Design review of an antibody Fv against a Leucobacter DUF3892 protein

The surface covered by this Fv consisted of a short helix bearing acidic residues and a tryptophan, the strands beside it, and a loop near the C-terminus. It belonged to a DUF3892 domain-containing protein from an unclassified Leucobacter, and the sequence used may be only one domain of that protein. All structures and outcomes below are unverified predictions from a structural model.

Target sequence: MMFEITAVRYGGARKTEQTITRYQLRNPETGVVSEADKETLVEWVDAGTRAYVGDGPDRAWLRVVRSFPNYLRTQADADEKNNLTSLAEF

Starting Fv: VH: QVQLVESGGGLVKPGGSLRLSCAASGFTFEDRAMNWVRQAPGKGLEWVGRINIEVEDYTTDHAAPVKGRFAISRDDSENTLYLQMNSLKTEDTAVYYCTTPPVTAFFGYPALPDVWGQGTMVTVSS VL: DIQMTQSPSSLSASVGDRVTITCRAGQSVSSSLNWYQQKPGKAPKLLIYAASSLQSGVPSRFSGSGSGTDFTLTISSLQREDFATYYCQQKYSNYSFGGGTKVEIK

Numbering is sequential along each chain, and residues marked VH or VL belong to the binder. At the start, CDR-H3 lay over target Phe3, Glu43 and Trp44. CDR-H1 and CDR-H2 met the stretch from target Asp46 to Arg50, with CDR-H2 also reaching Trp61 and Arg63, while VL touched target Glu39, Glu43 and the loop from Arg66 to Asn70. Each mutant was made from, and compared with, the best design up to that point, called the template.

The first mutant, VH I53S, replaced a CDR-H2 isoleucine that packed against target Gly48 and Arg50. Against the template, predicted binding was a tie. The serine only grazed Gly48, and VH Glu56 lost its salt bridge to target Arg63, but VH Asp31 gained a backbone hydrogen bond to target Thr49. That bond may have offset the losses. The starting design remained the template.

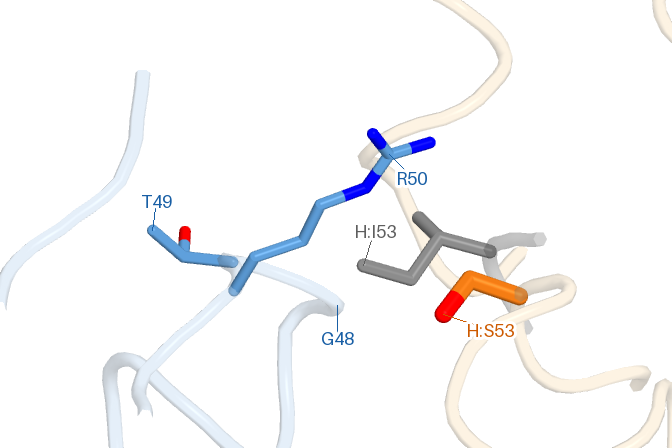
VH I53S beside target Gly48, Thr49 and Arg50, with the old side chain in gray, the new one in orange and target residues in blue. Only one of the repeated predictions is pictured each time, with dashes for its possible hydrogen bonds; some don't hold up in repeat predictions, and the text doesn't count them.

VH A33W altered a CDR-H1 alanine that rested on target Ala47 and shared a backbone hydrogen bond with it. Here the mutation sharply lowered predicted binding. The model could not place the mutant with confidence. Backbones close enough to hydrogen bond probably left no room for an indole ring, and the alanine was kept.

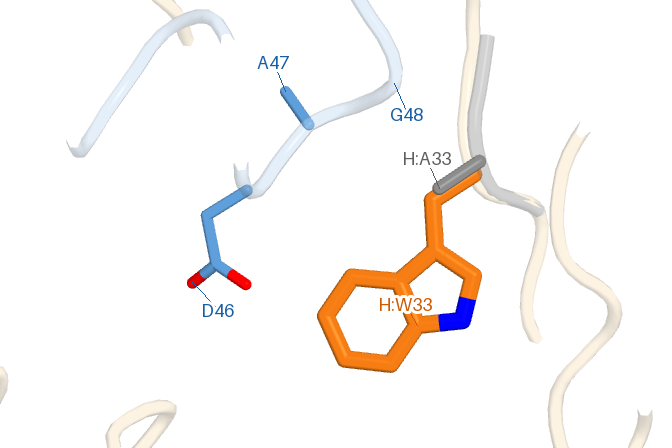
VH A33W with target Asp46, Ala47 and Gly48.

VH V103I/A105E changed two CDR-H3 residues, a valine lying against target Glu43 and Trp44 and an alanine with no consistent contact. The double change was predicted to help binding. The pose shifted, bringing VH Ile103 against target Met1, while VH Glu105 found no lasting partner. VH Asn52 gained a hydrogen bond to the backbone of target Val45, and VH Asp61 a salt bridge to target Arg66, although VH Arg50 traded its polar bonds to target Asp46 for packing. The larger aliphatic side chain may have reseated the loop, but neither mutation was tested alone. Both were carried into the new template.

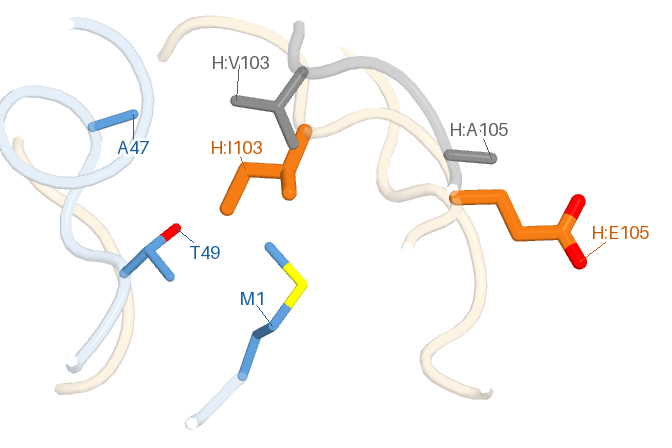
VH V103I/A105E with target Met1, Ala47 and Thr49, the old binder laid onto the new pose.

VL S53T added a methyl group to a CDR-L2 serine that had no regular contact with the target. With it applied, binding was presumably maintained. The threonine also stayed clear of the target, which likely explains why it mattered so little, and it was not adopted.

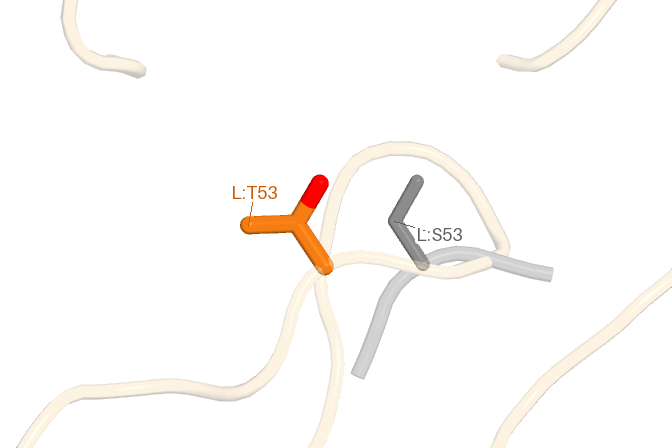
VL S53T, with no target residue near enough to be drawn.

VL S28T made the same substitution in CDR-L1, at another serine without a steady partner. Predicted binding was level with that of the template. The threonine made no firm contact either, and some packing exchanges among the CDR-H3 aromatics apparently cancelled out. The template was unchanged.

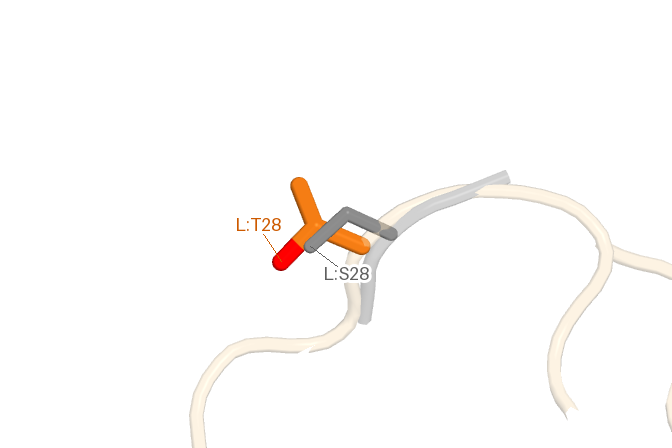
VL S28T, with no target residue close enough to appear.

VL S93R put a long, positively charged side chain in place of a CDR-L3 serine that brushed target Asn70. Here predicted binding fell steeply. No reliable pose emerged, so the cause could only be inferred: arginine may have crowded the target loop or been repelled by target Arg66. The serine stayed.

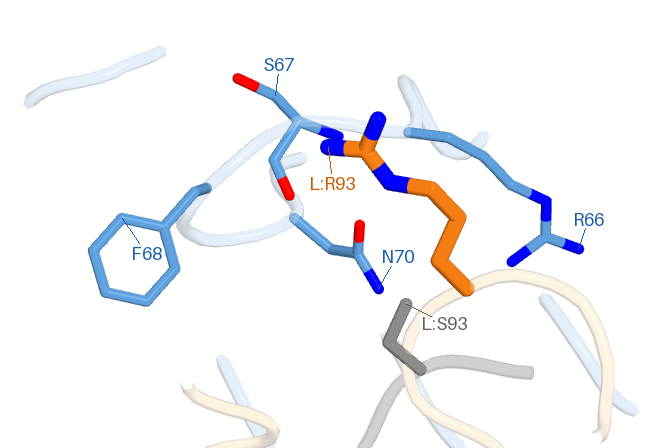
VL S93R with target Arg66, Ser67, Phe68 and Asn70.

VH R32S shortened a CDR-H1 arginine that made only glancing contact with target Ala47. The change hurt binding in the model. Serine touched Ala47 just as lightly, so the direct contact did not explain the result. Elsewhere, the salt bridge from VH Glu56 to target Arg63 and the packing of VH Ile103 on target Met1 disappeared, hinting that the arginine supported the surrounding loops. It was retained.

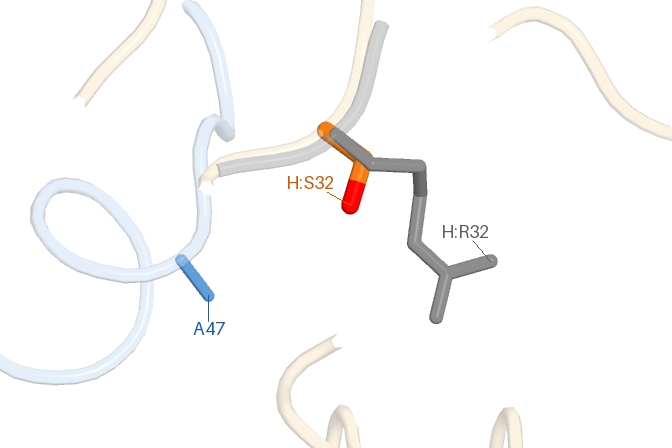
VH R32S next to target Ala47.

VH D31S removed the CDR-H1 carboxylate that formed a salt bridge with target Arg50. With this mutation applied, binding was expected to be greatly reduced. The serine merely skimmed target Ala47 and Gly48, and new contacts from CDR-H3 did not compensate. Leaving target Arg50 without this acidic partner was the likely cost, and the mutant was dropped.

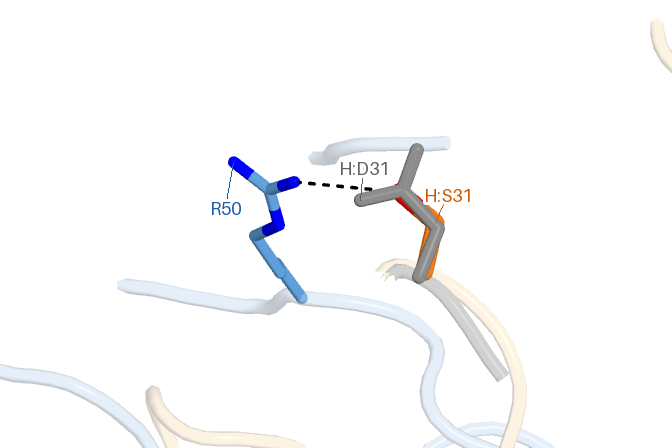
VH D31S facing target Arg50.

VH Y109F was next combined with VL N94L. The CDR-H3 tyrosine had packed against target Met1, Met2 and Asn27 and hydrogen bonded to the Met2 backbone, whereas the CDR-L3 asparagine had no stable contact. In predicted binding, the advantage went to the template. VH Phe109 kept Met1 and Asn27 but lost Met2 and the hydrogen bond, and VL Leu94 settled against target Arg66. The missing hydroxyl was a plausible cause, though this mutant could not separate the two mutations. Neither was kept.

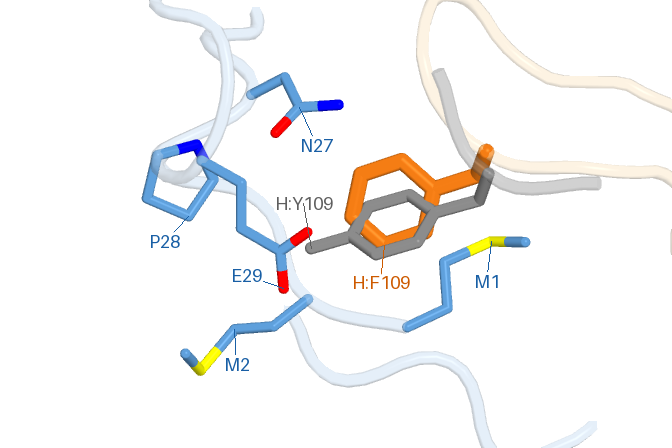
VH Y109F with target Met1, Met2, Asn27, Pro28 and Glu29.

VL S32V/N94L paired the same leucine with a valine in CDR-L1, where the serine had lightly touched target Glu43. Here the pair lowered predicted binding by a wide margin. VL Val32 pressed against target Glu39, and VL Leu94 scarcely reached target Arg66. Both put nonpolar groups beside charged residues, which may have hindered their solvation, but the blame could not be divided. The template stood.

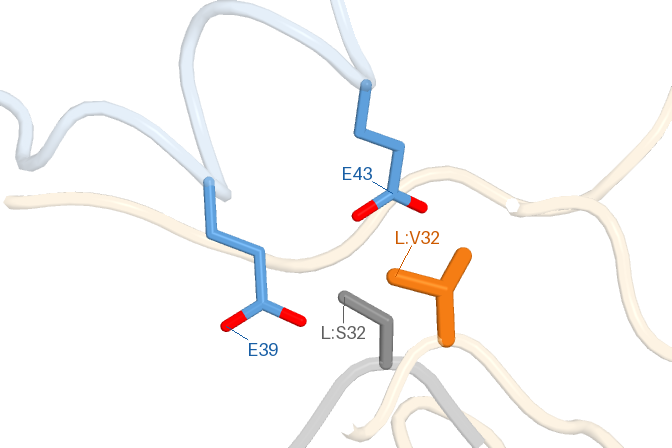
VL S32V with target Glu39 and Glu43.

VH D31E/VL Y95H lengthened the acid paired with target Arg50 and replaced a CDR-L3 tyrosine at the fringe of target Asp46. The change was predicted to hurt binding severely. VH Glu31 preserved the salt bridge, while VL His95 had no steady contact, so the contacts gave little account of so large a loss. The longer acid may have fitted poorly, or the tyrosine may have supported the VH–VL junction. Both mutations were discarded.

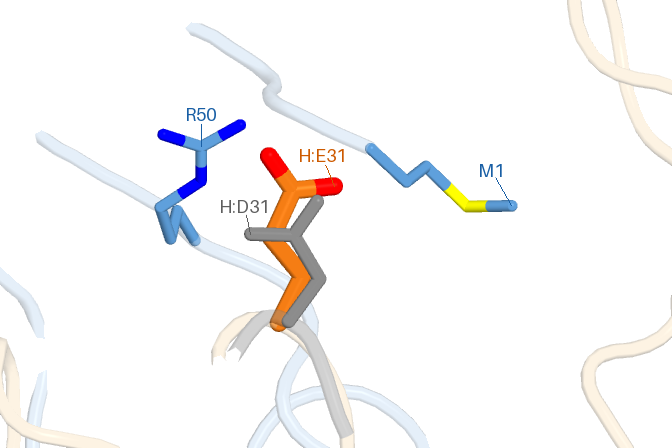
VH D31E with target Met1 and Arg50.

VH G108T gave a side chain to a CDR-H3 glycine that just reached target Asn27. With it applied, binding was presumably much reduced. The complex could not be modelled confidently. Glycine allows backbone angles that a beta-branched residue resists, so threonine may have distorted the turn between VH Phe107 and Tyr109. The glycine was kept.

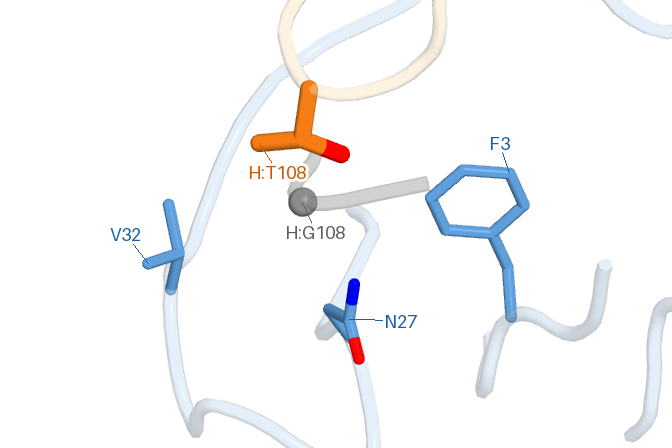
VH G108T with target Phe3, Asn27 and Val32.

VH I53A returned to the isoleucine lying against target Gly48 and Arg50. Predicted binding strongly favored the template, which was retained. The mutant had no dependable pose. Lost bulk alone was an incomplete explanation, because serine had been tolerated here. Its hydroxyl may have compensated in a way alanine could not, or the pose adopted since then may have relied more on the isoleucine.

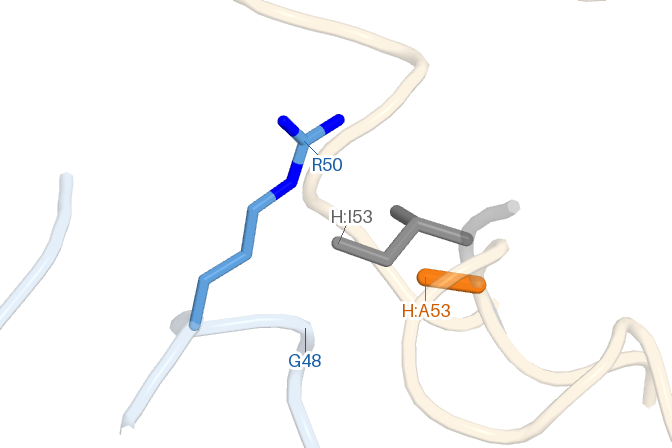
VH I53A with target Gly48 and Arg50.

VH E56Q neutralized the CDR-H2 glutamate that formed a salt bridge with target Arg63. Here the mutation raised predicted binding. The glutamine packed along Arg63 and hydrogen bonded to the backbone of target Leu62. The pose shifted again, giving up the links from VH Asn52 and Asp61 but restoring the polar bonds of VH Arg50 to target Asp46 and of VH Asp31 to the target Met1 backbone. An amide can donate hydrogen bonds as well as accept them, which may have suited this strand better than an exposed charge pair. This mutant became the template.

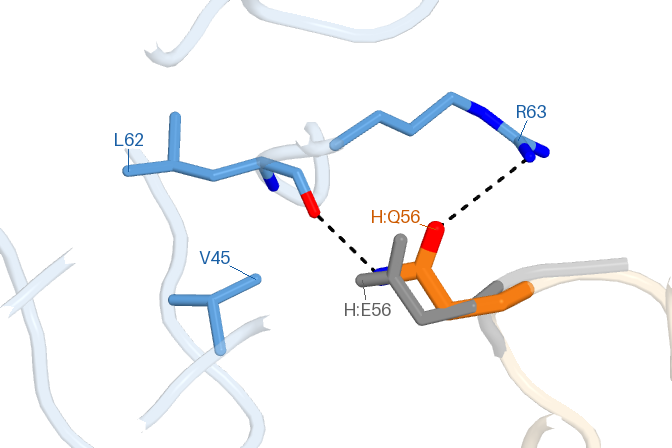
VH E56Q with target Val45, Leu62 and Arg63.

VH Y109F was then tested alone. In the new template, the tyrosine lay against target Met1, Phe3 and Trp44 and hydrogen bonded to target Asn27. The change hurt computed binding. Phenylalanine held on to Met1 and Phe3 but lost Trp44 and the hydrogen bond, and VH Leu112 also came away from Trp44. As in the earlier double mutant, the hydroxyl appeared to anchor the ring, and tyrosine stayed.

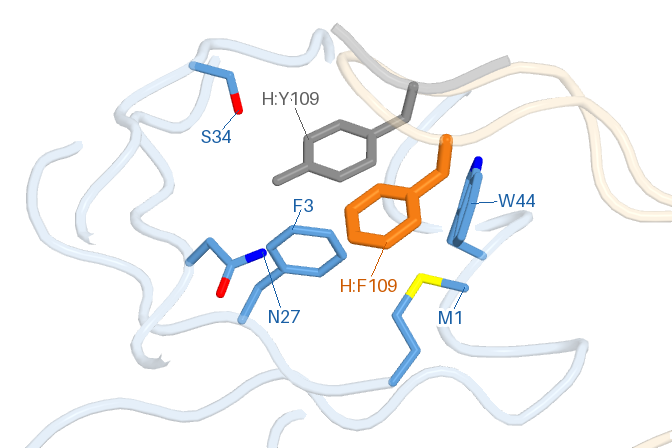
VH Y109F with target Met1, Phe3, Asn27, Ser34 and Trp44.

VH E30S replaced a CDR-H1 glutamate that had no persistent contact in this template. With it applied, binding was expected to be maintained. The serine came only marginally within reach of target Arg50. This acid seemed dispensable, probably because VH Asp31 already paired with that arginine, but the mutation offered no gain and was left out.

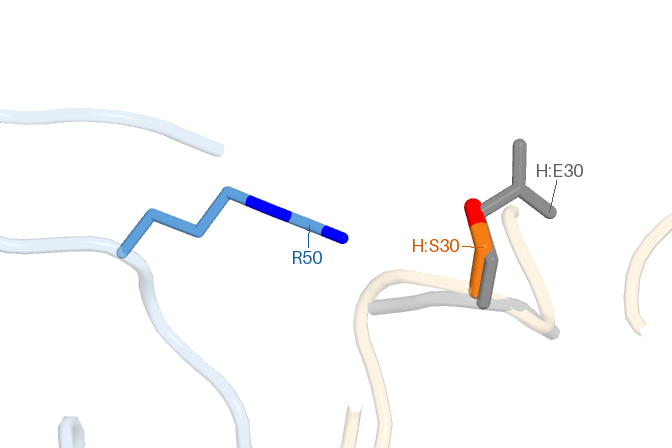
VH E30S near target Arg50.

VL Y92D exchanged a CDR-L3 tyrosine that packed on target Phe68 and Asn70 and hydrogen bonded to the Asn70 backbone, while its own backbone bonded to target Arg66 and Asn70. The template had the advantage in predicted binding and was kept. Aspartate preserved the bonds made by the VL backbone and hydrogen bonded to Asn70, but the packing vanished, as did the bond from VL Ser30 to target Glu39. Polar contacts alone apparently could not replace the ring.

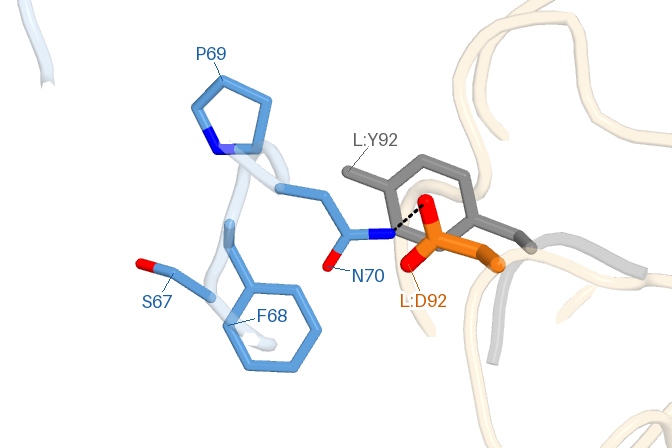
VL Y92D with target Ser67, Phe68, Pro69 and Asn70.

VH I103F enlarged the CDR-H3 isoleucine, which now sat against target Glu43, Trp44 and Ala47. Here the mutation lowered predicted binding. Phenylalanine kept Trp44 and Ala47 but exchanged Glu43 for target Met1. Despite new polar contacts from CDR-H2, the bond from the VH Thr104 backbone to Glu43 was lost, along with those to the backbones of target Met1 and Asp46. The ring was probably too bulky to let the loop sit as before, and it was not adopted.

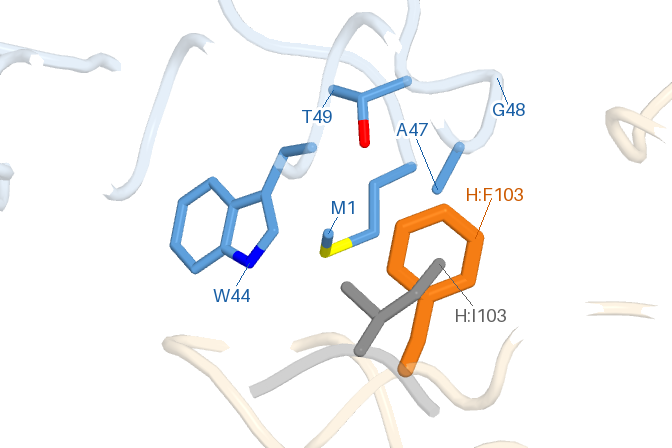
VH I103F with target Met1, Trp44, Ala47, Gly48 and Thr49, the old binder laid onto the new pose.

The best design overall was VH E56Q/V103I/A105E, with VL unchanged. It was predicted to bind far better than the starting Fv, and its interface was modelled with confidence.

Final Fv: VH: QVQLVESGGGLVKPGGSLRLSCAASGFTFEDRAMNWVRQAPGKGLEWVGRINIEVQDYTTDHAAPVKGRFAISRDDSENTLYLQMNSLKTEDTAVYYCTTPPITEFFGYPALPDVWGQGTMVTVSS VL: DIQMTQSPSSLSASVGDRVTITCRAGQSVSSSLNWYQQKPGKAPKLLIYAASSLQSGVPSRFSGSGSGTDFTLTISSLQREDFATYYCQQKYSNYSFGGGTKVEIK

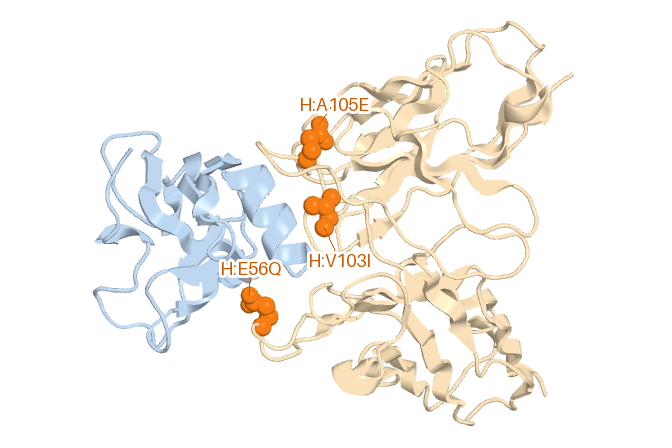
The whole final complex, with the target in pale blue, the binder in pale orange and the side chains that differ from the start as orange spheres.

Taken together, the predictions favored a binder that covered target Met1, Phe3 and Trp44 with hydrophobic CDR-H3 side chains. These included isoleucine rather than phenylalanine at VH 103 (introduced together with VH Glu105) and a tyrosine at VH 109 whose hydroxyl could bond to the target. VH Phe106 and Leu112 completed this patch, and VH Thr104 and VL Lys91 engaged target Glu43, although none of these four was varied. Around that core, the model preferred aspartate at VH 31 for target Arg50, a neutral amide at VH 56 for target Leu62 and Arg63, and tyrosine at VL 92 for target Phe68 and Asn70. Isoleucine was the safest choice at VH 53, and arginine at VH 32 was worth keeping despite its faint contact.

The predictions argued against adding bulk at VH Ala33, VH Gly108 or VL Ser93, each of which touched the target through a small residue. They also disfavored the tested combinations that put nonpolar side chains at VL 32 and 94, or glutamate at VH 31 with histidine at VL 95. VH 30, VL 28 and VL 53 accepted small polar replacements without any predicted gain in binding.